Student: The target is a bacterial nucleotidyltransferase domain-containing protein: MDQAAAINLARQYKSCVQRLIEDAELIMFGSFAKGSFTDDSDIDIAIIVAEMQGDYFDIVPKLWELRGEIDSRIEPVMIEKNFDPSGFLAEVERTGIRI

The starting binder is a nanobody: QVQLQESGGGSVQAGGSLRLSCVASGSVRYINSADWYRQAPGKQRELVAGILGKRLTVYGDFVKGRFTISRDNAKNTVYLQMDSLKPEDTAVYYCAALVLTLPMEMERYWGHGTQVTVSS

Here is the predicted structure of the unmutated complex.
């Protein structure tokens, strides 16, 4: 699988995620974004939300289940836009591909 | 409930190395992200390193390539390899993590800290 195919799968995943988290932004990062991918590479996707809230109890399992319906190589991680003391958002924006 | 416990601290001579471990125990399903912070006497707590997912890392400017954060998901453990240690690295080091717990809560946890002392 090449980068273009990974981007297409990430776009399909974004459509599903946005039904659950309307204002979510997605950035693909890691080896597929850098072009250093292999056949065993995960499709790393940062899901950016304003802040984690209690309603996410029902959403988080669905985000992981949705990856299996599209491509099981998708590996989602959450980033809180309003509480990111490590600066993960800036780093994925610098190194990733916005979907 | 989840607990984070740091270990691997201690005293070393300048130029030495230490490896810190942070073990997440309890109802851990997945570690979304983890961070190491430090606080020296009379100073504010500051970011040392962070890891998002498996491989995306960030480092505080003072690290300058001397430290490496990593993780072992099978052990629910986050590591900080500290090389070329300097006396100014003397501090209490804290682990923090955003963890998906059982049944399905995403929460942030802090460890209690481990002392690192670097003598000249």
């Amino acid at each position: 699988m090449d980068q273009a195919a990974a981007i297409n799968l990430a776009r399909q995943y974004k459509s599903c995620v946005q039904r659950l988290i309307e204002d979510a932004e997605l950035i693909m990062f890691g080896s597929f974004a850098k072009g250093s991918f292999t056949d065993d590479s995960d499709i790393d996707i940062a899901i950016i939300v304003a802040e984690m809230q209690g309603d996410y109890f029902d959403i988080v399992p669905k985000l992981w289940e949705l990856r299996g319906e599209i491509d099981s190589r998708i590996e989602p991680v959450m980033i809180e836009k309003n509480f990111d003391p490590s600066g993960f958002l800036a780093e994925v924006e610098r190194t990733g591909i916005r979907i | 409930q989840v607990q984070l416990q740091e270990s691997g601290g201690g005293s070393v001579q300048a130029g030495g190395s230490l490896r810190l471990s942070c073990v997440a125990s309890g109802s851990v399903r997945y570690i979304n992200s983890a961070d190491w912070y430090r606080q020296a006497p009379g100073k504010q707590r500051e970011l040392v390193a962070g890891i998002l997912g498996k491989r995306l890392t960030v480092y505080g400017d003072f690290v300058k390539g001397r430290f490496t954060i990593s993780r072992d998901n099978a052990k629910n453990t986050v590591y900080l390899q500290m090389d070329s240690l300097k006396p100014e690295d003397t501090a209490v080091y804290y682990c923090a993590a955003l963890v998906l717990t059982l049944p399905m809560e995403m929460e942030r946890y802090w460890g209690h800290g481990t002392q690192v002392t670097v003598s000249s």

How does it sit?

Tutor: All structures and binding outcomes here are predictions from modelling, not measurements. Numbering runs sequentially along each chain. CDR1 lies against target W64, V77 and M78. CDR2 covers a hydrophobic patch around target F88, while binder K54 forms salt bridges with target D42 and E75. CDR3 meets the helix carrying target F57, V60 and P61.

Student: What about N32E, R55Y and L98D together?

Tutor: Binder N32 packs against target V77 and M78, hydrogen-bonding to the latter's backbone. R55 has no steady partner, and L98 grazes target E80. Predicted affinity is far lower, with no reliable pose. Either new acid might be responsible.

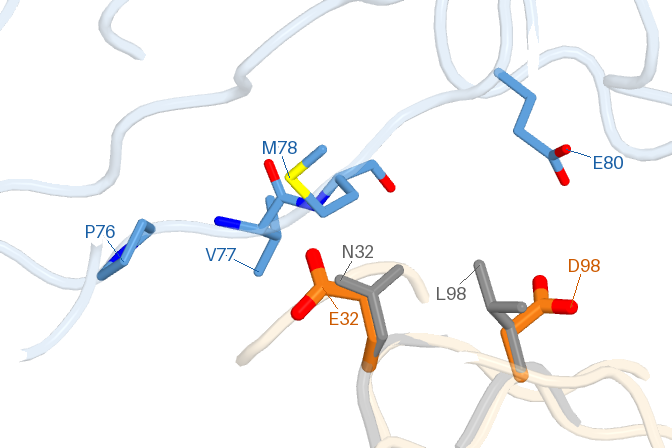
N32E and L98D near target V77, M78 and E80, with old side chains gray, new ones orange and target residues blue. Throughout, dashed lines are the polar contacts of just the one model drawn; the text follows the consensus of the predictions, so the two can differ.

Student: And D35N, L56T and R108E?

Tutor: Binder D35 hydrogen-bonds to target S86, L56 rests on target F29, E91 and V92, and R108 pairs with target E80. The swaps are predicted to be very harmful. No convincing complex emerges, perhaps partly because the reversed charge would repel E80.

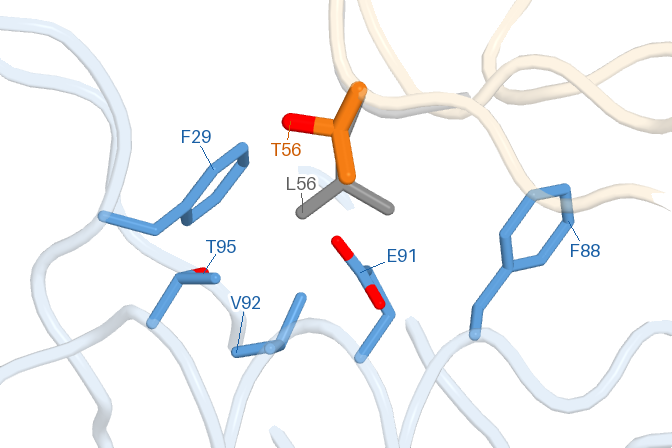
L56T beside target F29, E91 and V92.

Student: S33R alone?

Tutor: Binder S33 touches target F88. The mutant is less likely to bind, by the model. Arginine gains a salt bridge to target D84 and a hydrogen bond to the F83 backbone, but binder L56 loses target V92, which may outweigh both.

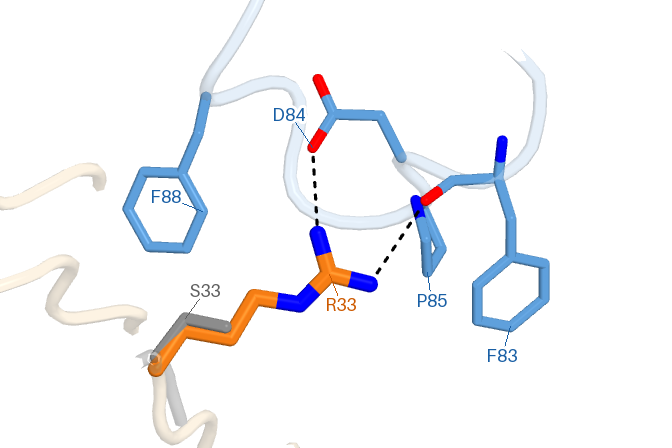
S33R with target F83, D84 and F88.

Student: How about N32R, L56G and V58R?

Tutor: Binder N32 holds the target's M78 strand, L56 covers its hydrophobic patch, and V58 meets its S86, F88 and E91. Predicted affinity is much lower, and the pose is uncertain. Losing leucine while adding bulky charges plausibly spoils the fit.

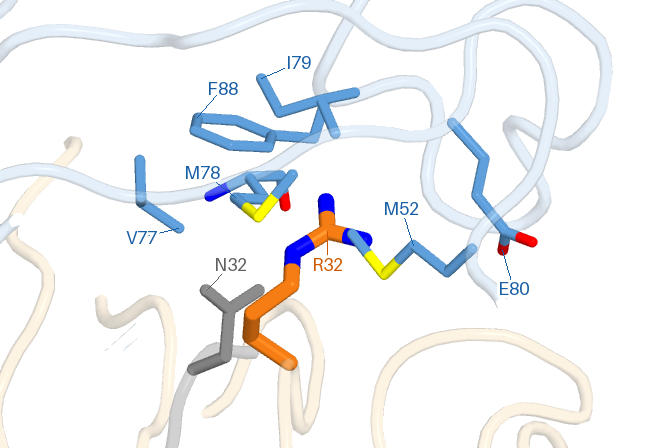
N32R near target V77, M78 and I79.

Student: What does L56V do?

Tutor: The leucine contacts target F29, E91 and V92. Shortening it is predicted to be harmful. Valine keeps those partners, and binder L100 gains target W64, so contacts don't explain the loss. Leucine may fill the space better.

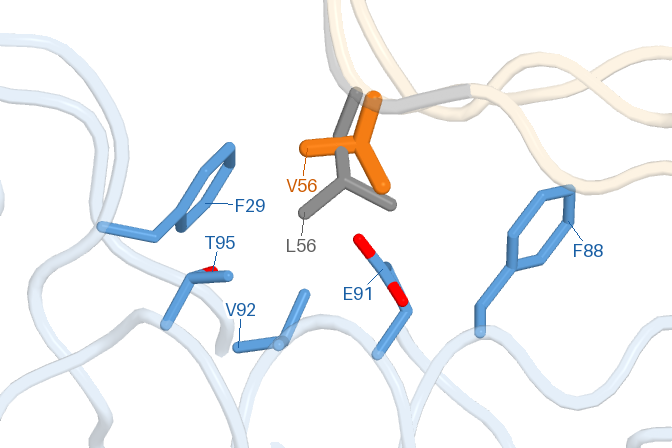
L56V among target F29, F88, E91 and V92.

Student: And R55Y, V58S, T101D and M104G?

Tutor: Binder R55 and T101 lack steady contacts, V58 sits against target S86, F88 and E91, and M104 lies on target P61. Predicted affinity is higher, so this becomes the parent sequence. S58 hydrogen-bonds to the target S86 backbone, while binder L56 trades target V92 for F88 and binder M106 gains target M78. The new bond may help, but no swap is isolated.

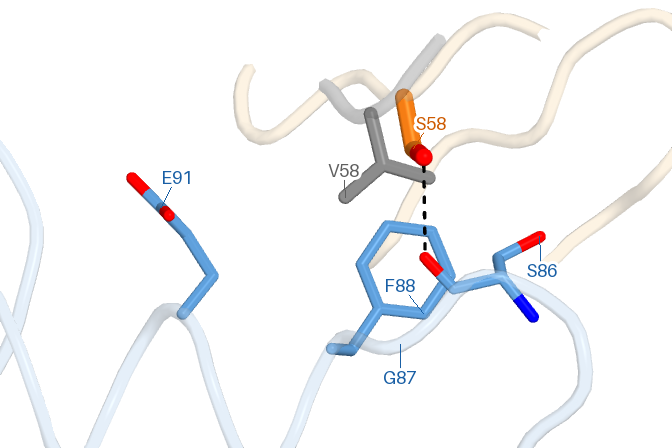
V58S beside target S86, F88 and E91.

Student: L98D by itself?

Tutor: Binder L98 only brushes target M52 and E80. The mutant is far less likely to bind, by the model, and has no dependable pose. An acid near E80 may be repelled.

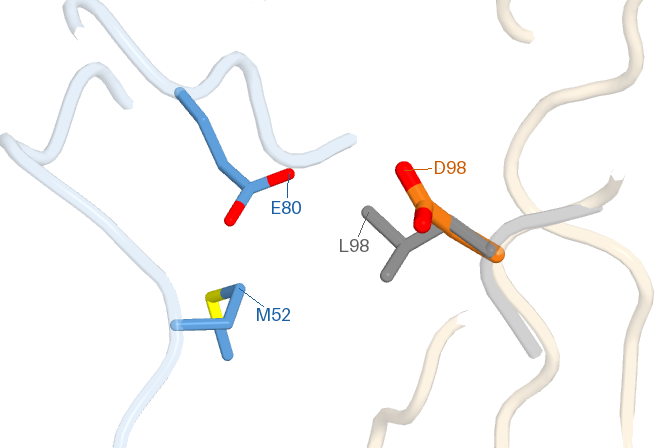
L98D near target M52 and E80.

Student: What about R29F?

Tutor: Binder R29 skims target P61. The swap is predicted to be harmless but no improvement, so the parent sequence stays. Phenylalanine reaches target W64 while binder L56 loses target F88, possibly an even trade.

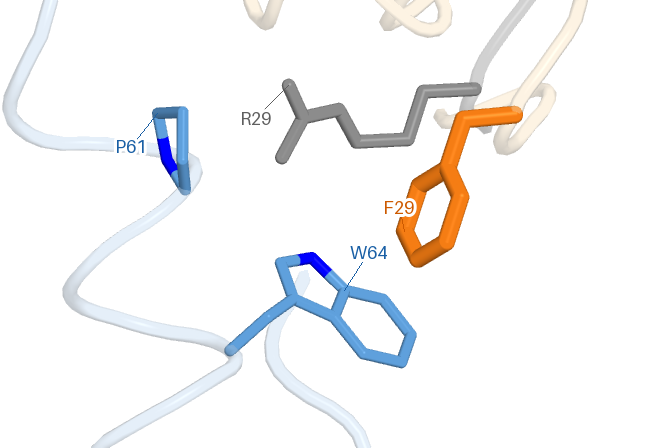
R29F with target P61 and W64.

Student: Suppose N32Q comes with the reversions Y55R and G104M?

Tutor: Binder N32 bonds to the target M78 backbone, Y55 has no regular partner, and G104 grazes target F57 and P61. Predicted affinity is far lower. Q32 retains the bond and R55 pairs with target E51, but the nanobody sits differently, apparently less favorably.

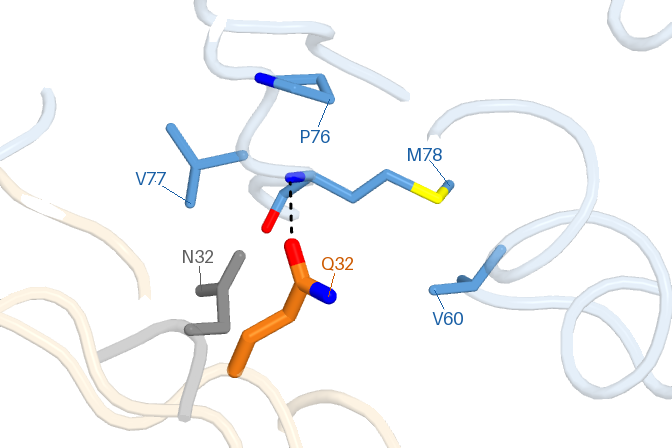
N32Q near target V77 and M78.

Student: And N32E alone?

Tutor: The asparagine lies against target V77 and M78. Replacing it is predicted to be very harmful, leaving no trustworthy pose. Glutamate is longer and cannot donate a side-chain hydrogen bond, which may matter in this arrangement.

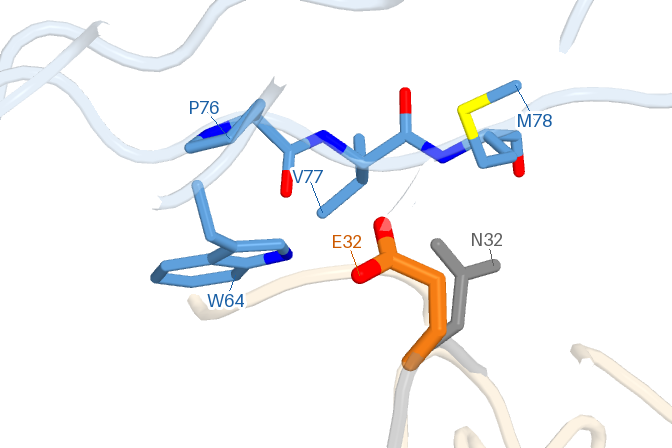
N32E with target W64, V77 and M78.

Student: N32Y, L102E and P103D?

Tutor: Besides binder N32's hold on target M78, little is touched: L102 has no steady contact and P103 brushes target F57. By the model, this mutant is much less likely to bind. Its placement is unresolved; the bulky ring or the altered CDR3 could be at fault.

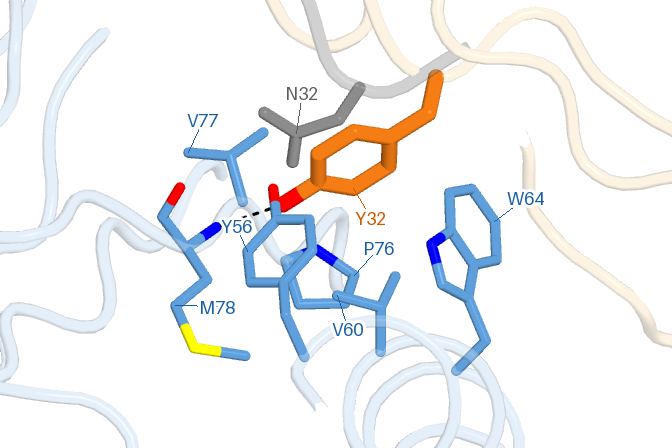
N32Y among target W64, V77 and M78.

Student: What does S33R do on this parent sequence?

Tutor: Here binder S33 has no steady target contact. Predicted affinity is far lower, without a credible pose. Arginine may be too large for this arrangement.

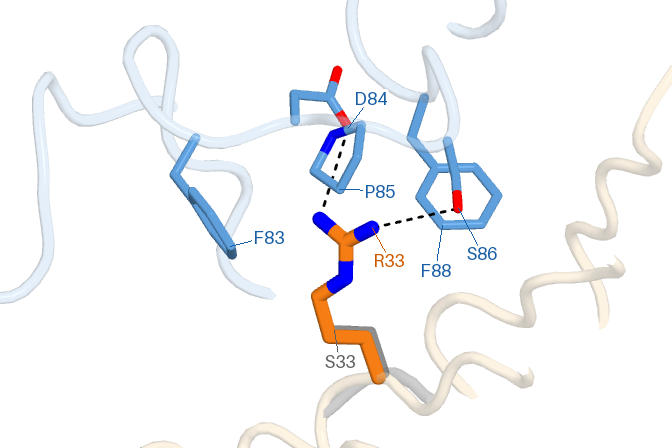
S33R near target D84, S86 and F88.

Student: And N32E, S33R and L98D combined?

Tutor: Binder N32 holds target V77 and M78, S33 is free, and L98 grazes target M52 and E80. Together the swaps are predicted to be helpful, giving a new parent sequence, although each alone is predicted to be very harmful.

The pose shifts. Binder E32 hydrogen-bonds to target W64 and touches V60 and V77, binder R33 bonds to target S86, and D98 lies against target F57. Binder Y30 gains target E75 and Y55 gains target D44, while binder D35 and L47 release target S86 and L100 leaves target V60. The three swaps seem to suit a placement that none supports alone.

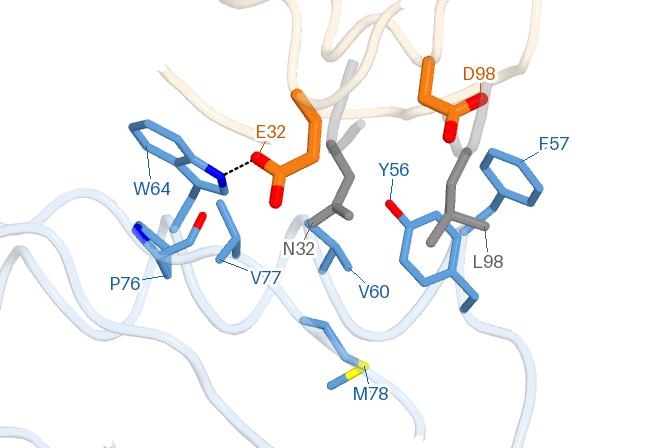
N32E and L98D with target F57, V60, W64 and V77.

Student: How about R33I, G50R and T57I?

Tutor: Binder R33 bonds to target S86, while G50 and T57 skim target F88. Predicted affinity is much lower, and no firm pose appears. Isoleucine cannot make that bond, and R50 may crowd F88.

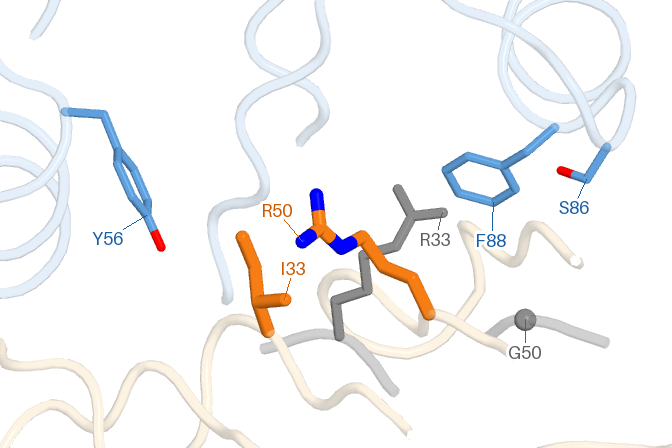
R33I and G50R near target S86 and F88.

Student: Y30F, L52F, K54R and L56P?

Tutor: Binder Y30 touches target W64 and bonds to E75, binder K54 pairs with target D42 and E75, and both leucines meet the patch around target F88. The set is predicted to be very harmful, with no settled pose. Losing the hydroxyl or distorting CDR2 with proline could each contribute.

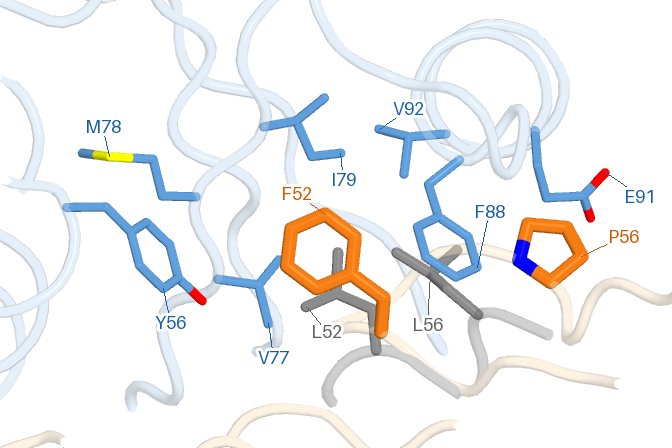
L52F and L56P with target V77, I79, F88 and V92.

Student: And R29F in this background?

Tutor: Binder R29 now has no steady partner. This mutant is more likely to bind, by the model, and becomes the parent sequence. Phenylalanine packs against target W64, though binder L52 loses target I79 and S58 loses its bond to the target S86 backbone. Aromatic packing probably pays off better in the shifted pose.

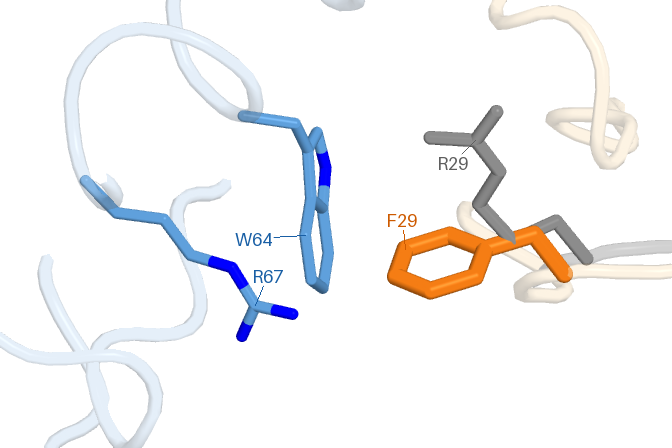
R29F beside target W64 and R67.

Student: What about E32D, S58A, M106L and E107G?

Tutor: Binder E32 bonds to target W64, S58 still bonds to target S86, M106 spans target Y56, F57, V60 and P61, and E107 brushes target F57. Predicted affinity is lower. L106 keeps methionine's partners, but D32 bonds to target Y56 instead, A58 cannot bond through its side chain, and binder L56 loses target E91. The altered hydrogen bonds are plausible culprits.

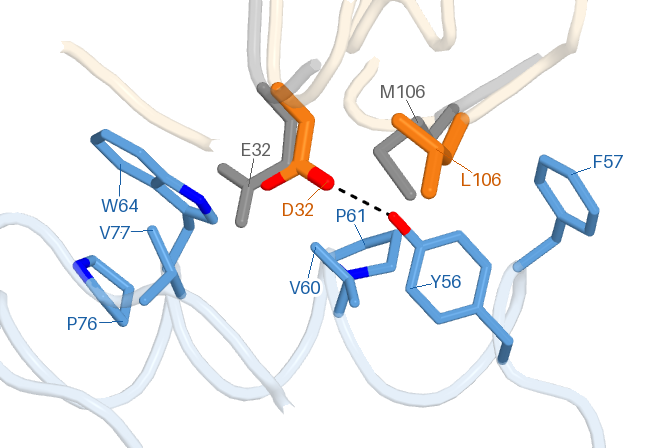
M106L and E32D with target Y56, F57, V60 and W64.

Student: And T57N?

Tutor: Binder T57 lightly touches target F88. The swap is predicted to be very harmful. Asparagine makes the same faint contact, so the interface offers no explanation; threonine may support CDR2's shape.

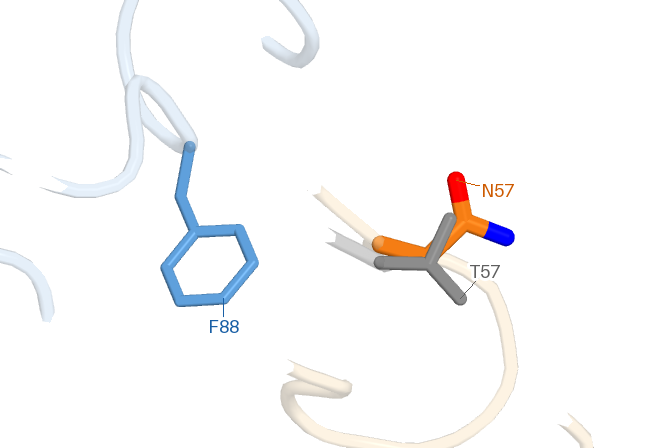
T57N beside target F88.

Student: Which design comes out best?

Tutor: The one carrying R29F, N32E, S33R, R55Y, V58S, L98D, T101D and M104G. Its modelled interface is confident, and predicted affinity is far higher than at the start: QVQLQESGGGSVQAGGSLRLSCVASGSVFYIERADWYRQAPGKQRELVAGILGKYLTSYGDFVKGRFTISRDNAKNTVYLQMDSLKPEDTAVYYCAADVLDLPGEMERYWGHGTQVTVSS

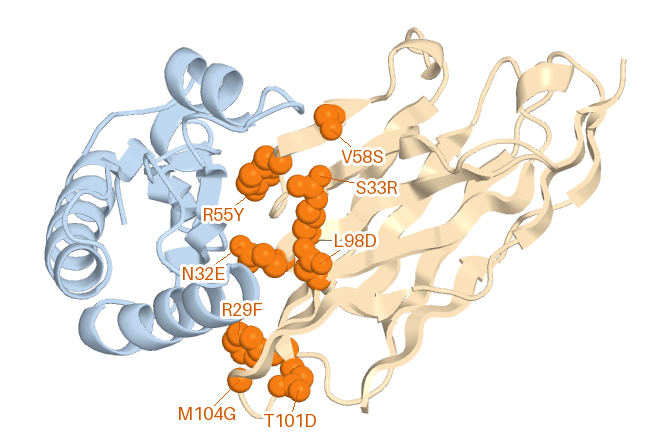
The final complex, with the target pale blue, the binder pale orange and side chains differing from the start as orange spheres.

Student: So what does this target want?

Tutor: The predictions favor covering two hydrophobic surfaces. On the target's F57 to W64 helix, they favor aromatics at binder 29 and 30 against W64, with nonpolar L100 and M106 alongside. Around target F88, they favor leucines at binder 52 and 56, with Y55 nearby on target F29 and D44.

Polar partners border these surfaces: binder K54 for target D42 and E75, Y30's hydroxyl for target E75, E32 for target W64, and S58 for target S86. Most of these roles rest on contacts rather than isolated swaps.

The predictions disfavor shortening binder L56, putting asparagine at binder 57, and introducing E32, R33 or D98 singly. Those three are favored as a set, so judge a side chain together with its neighbors and the pose they share.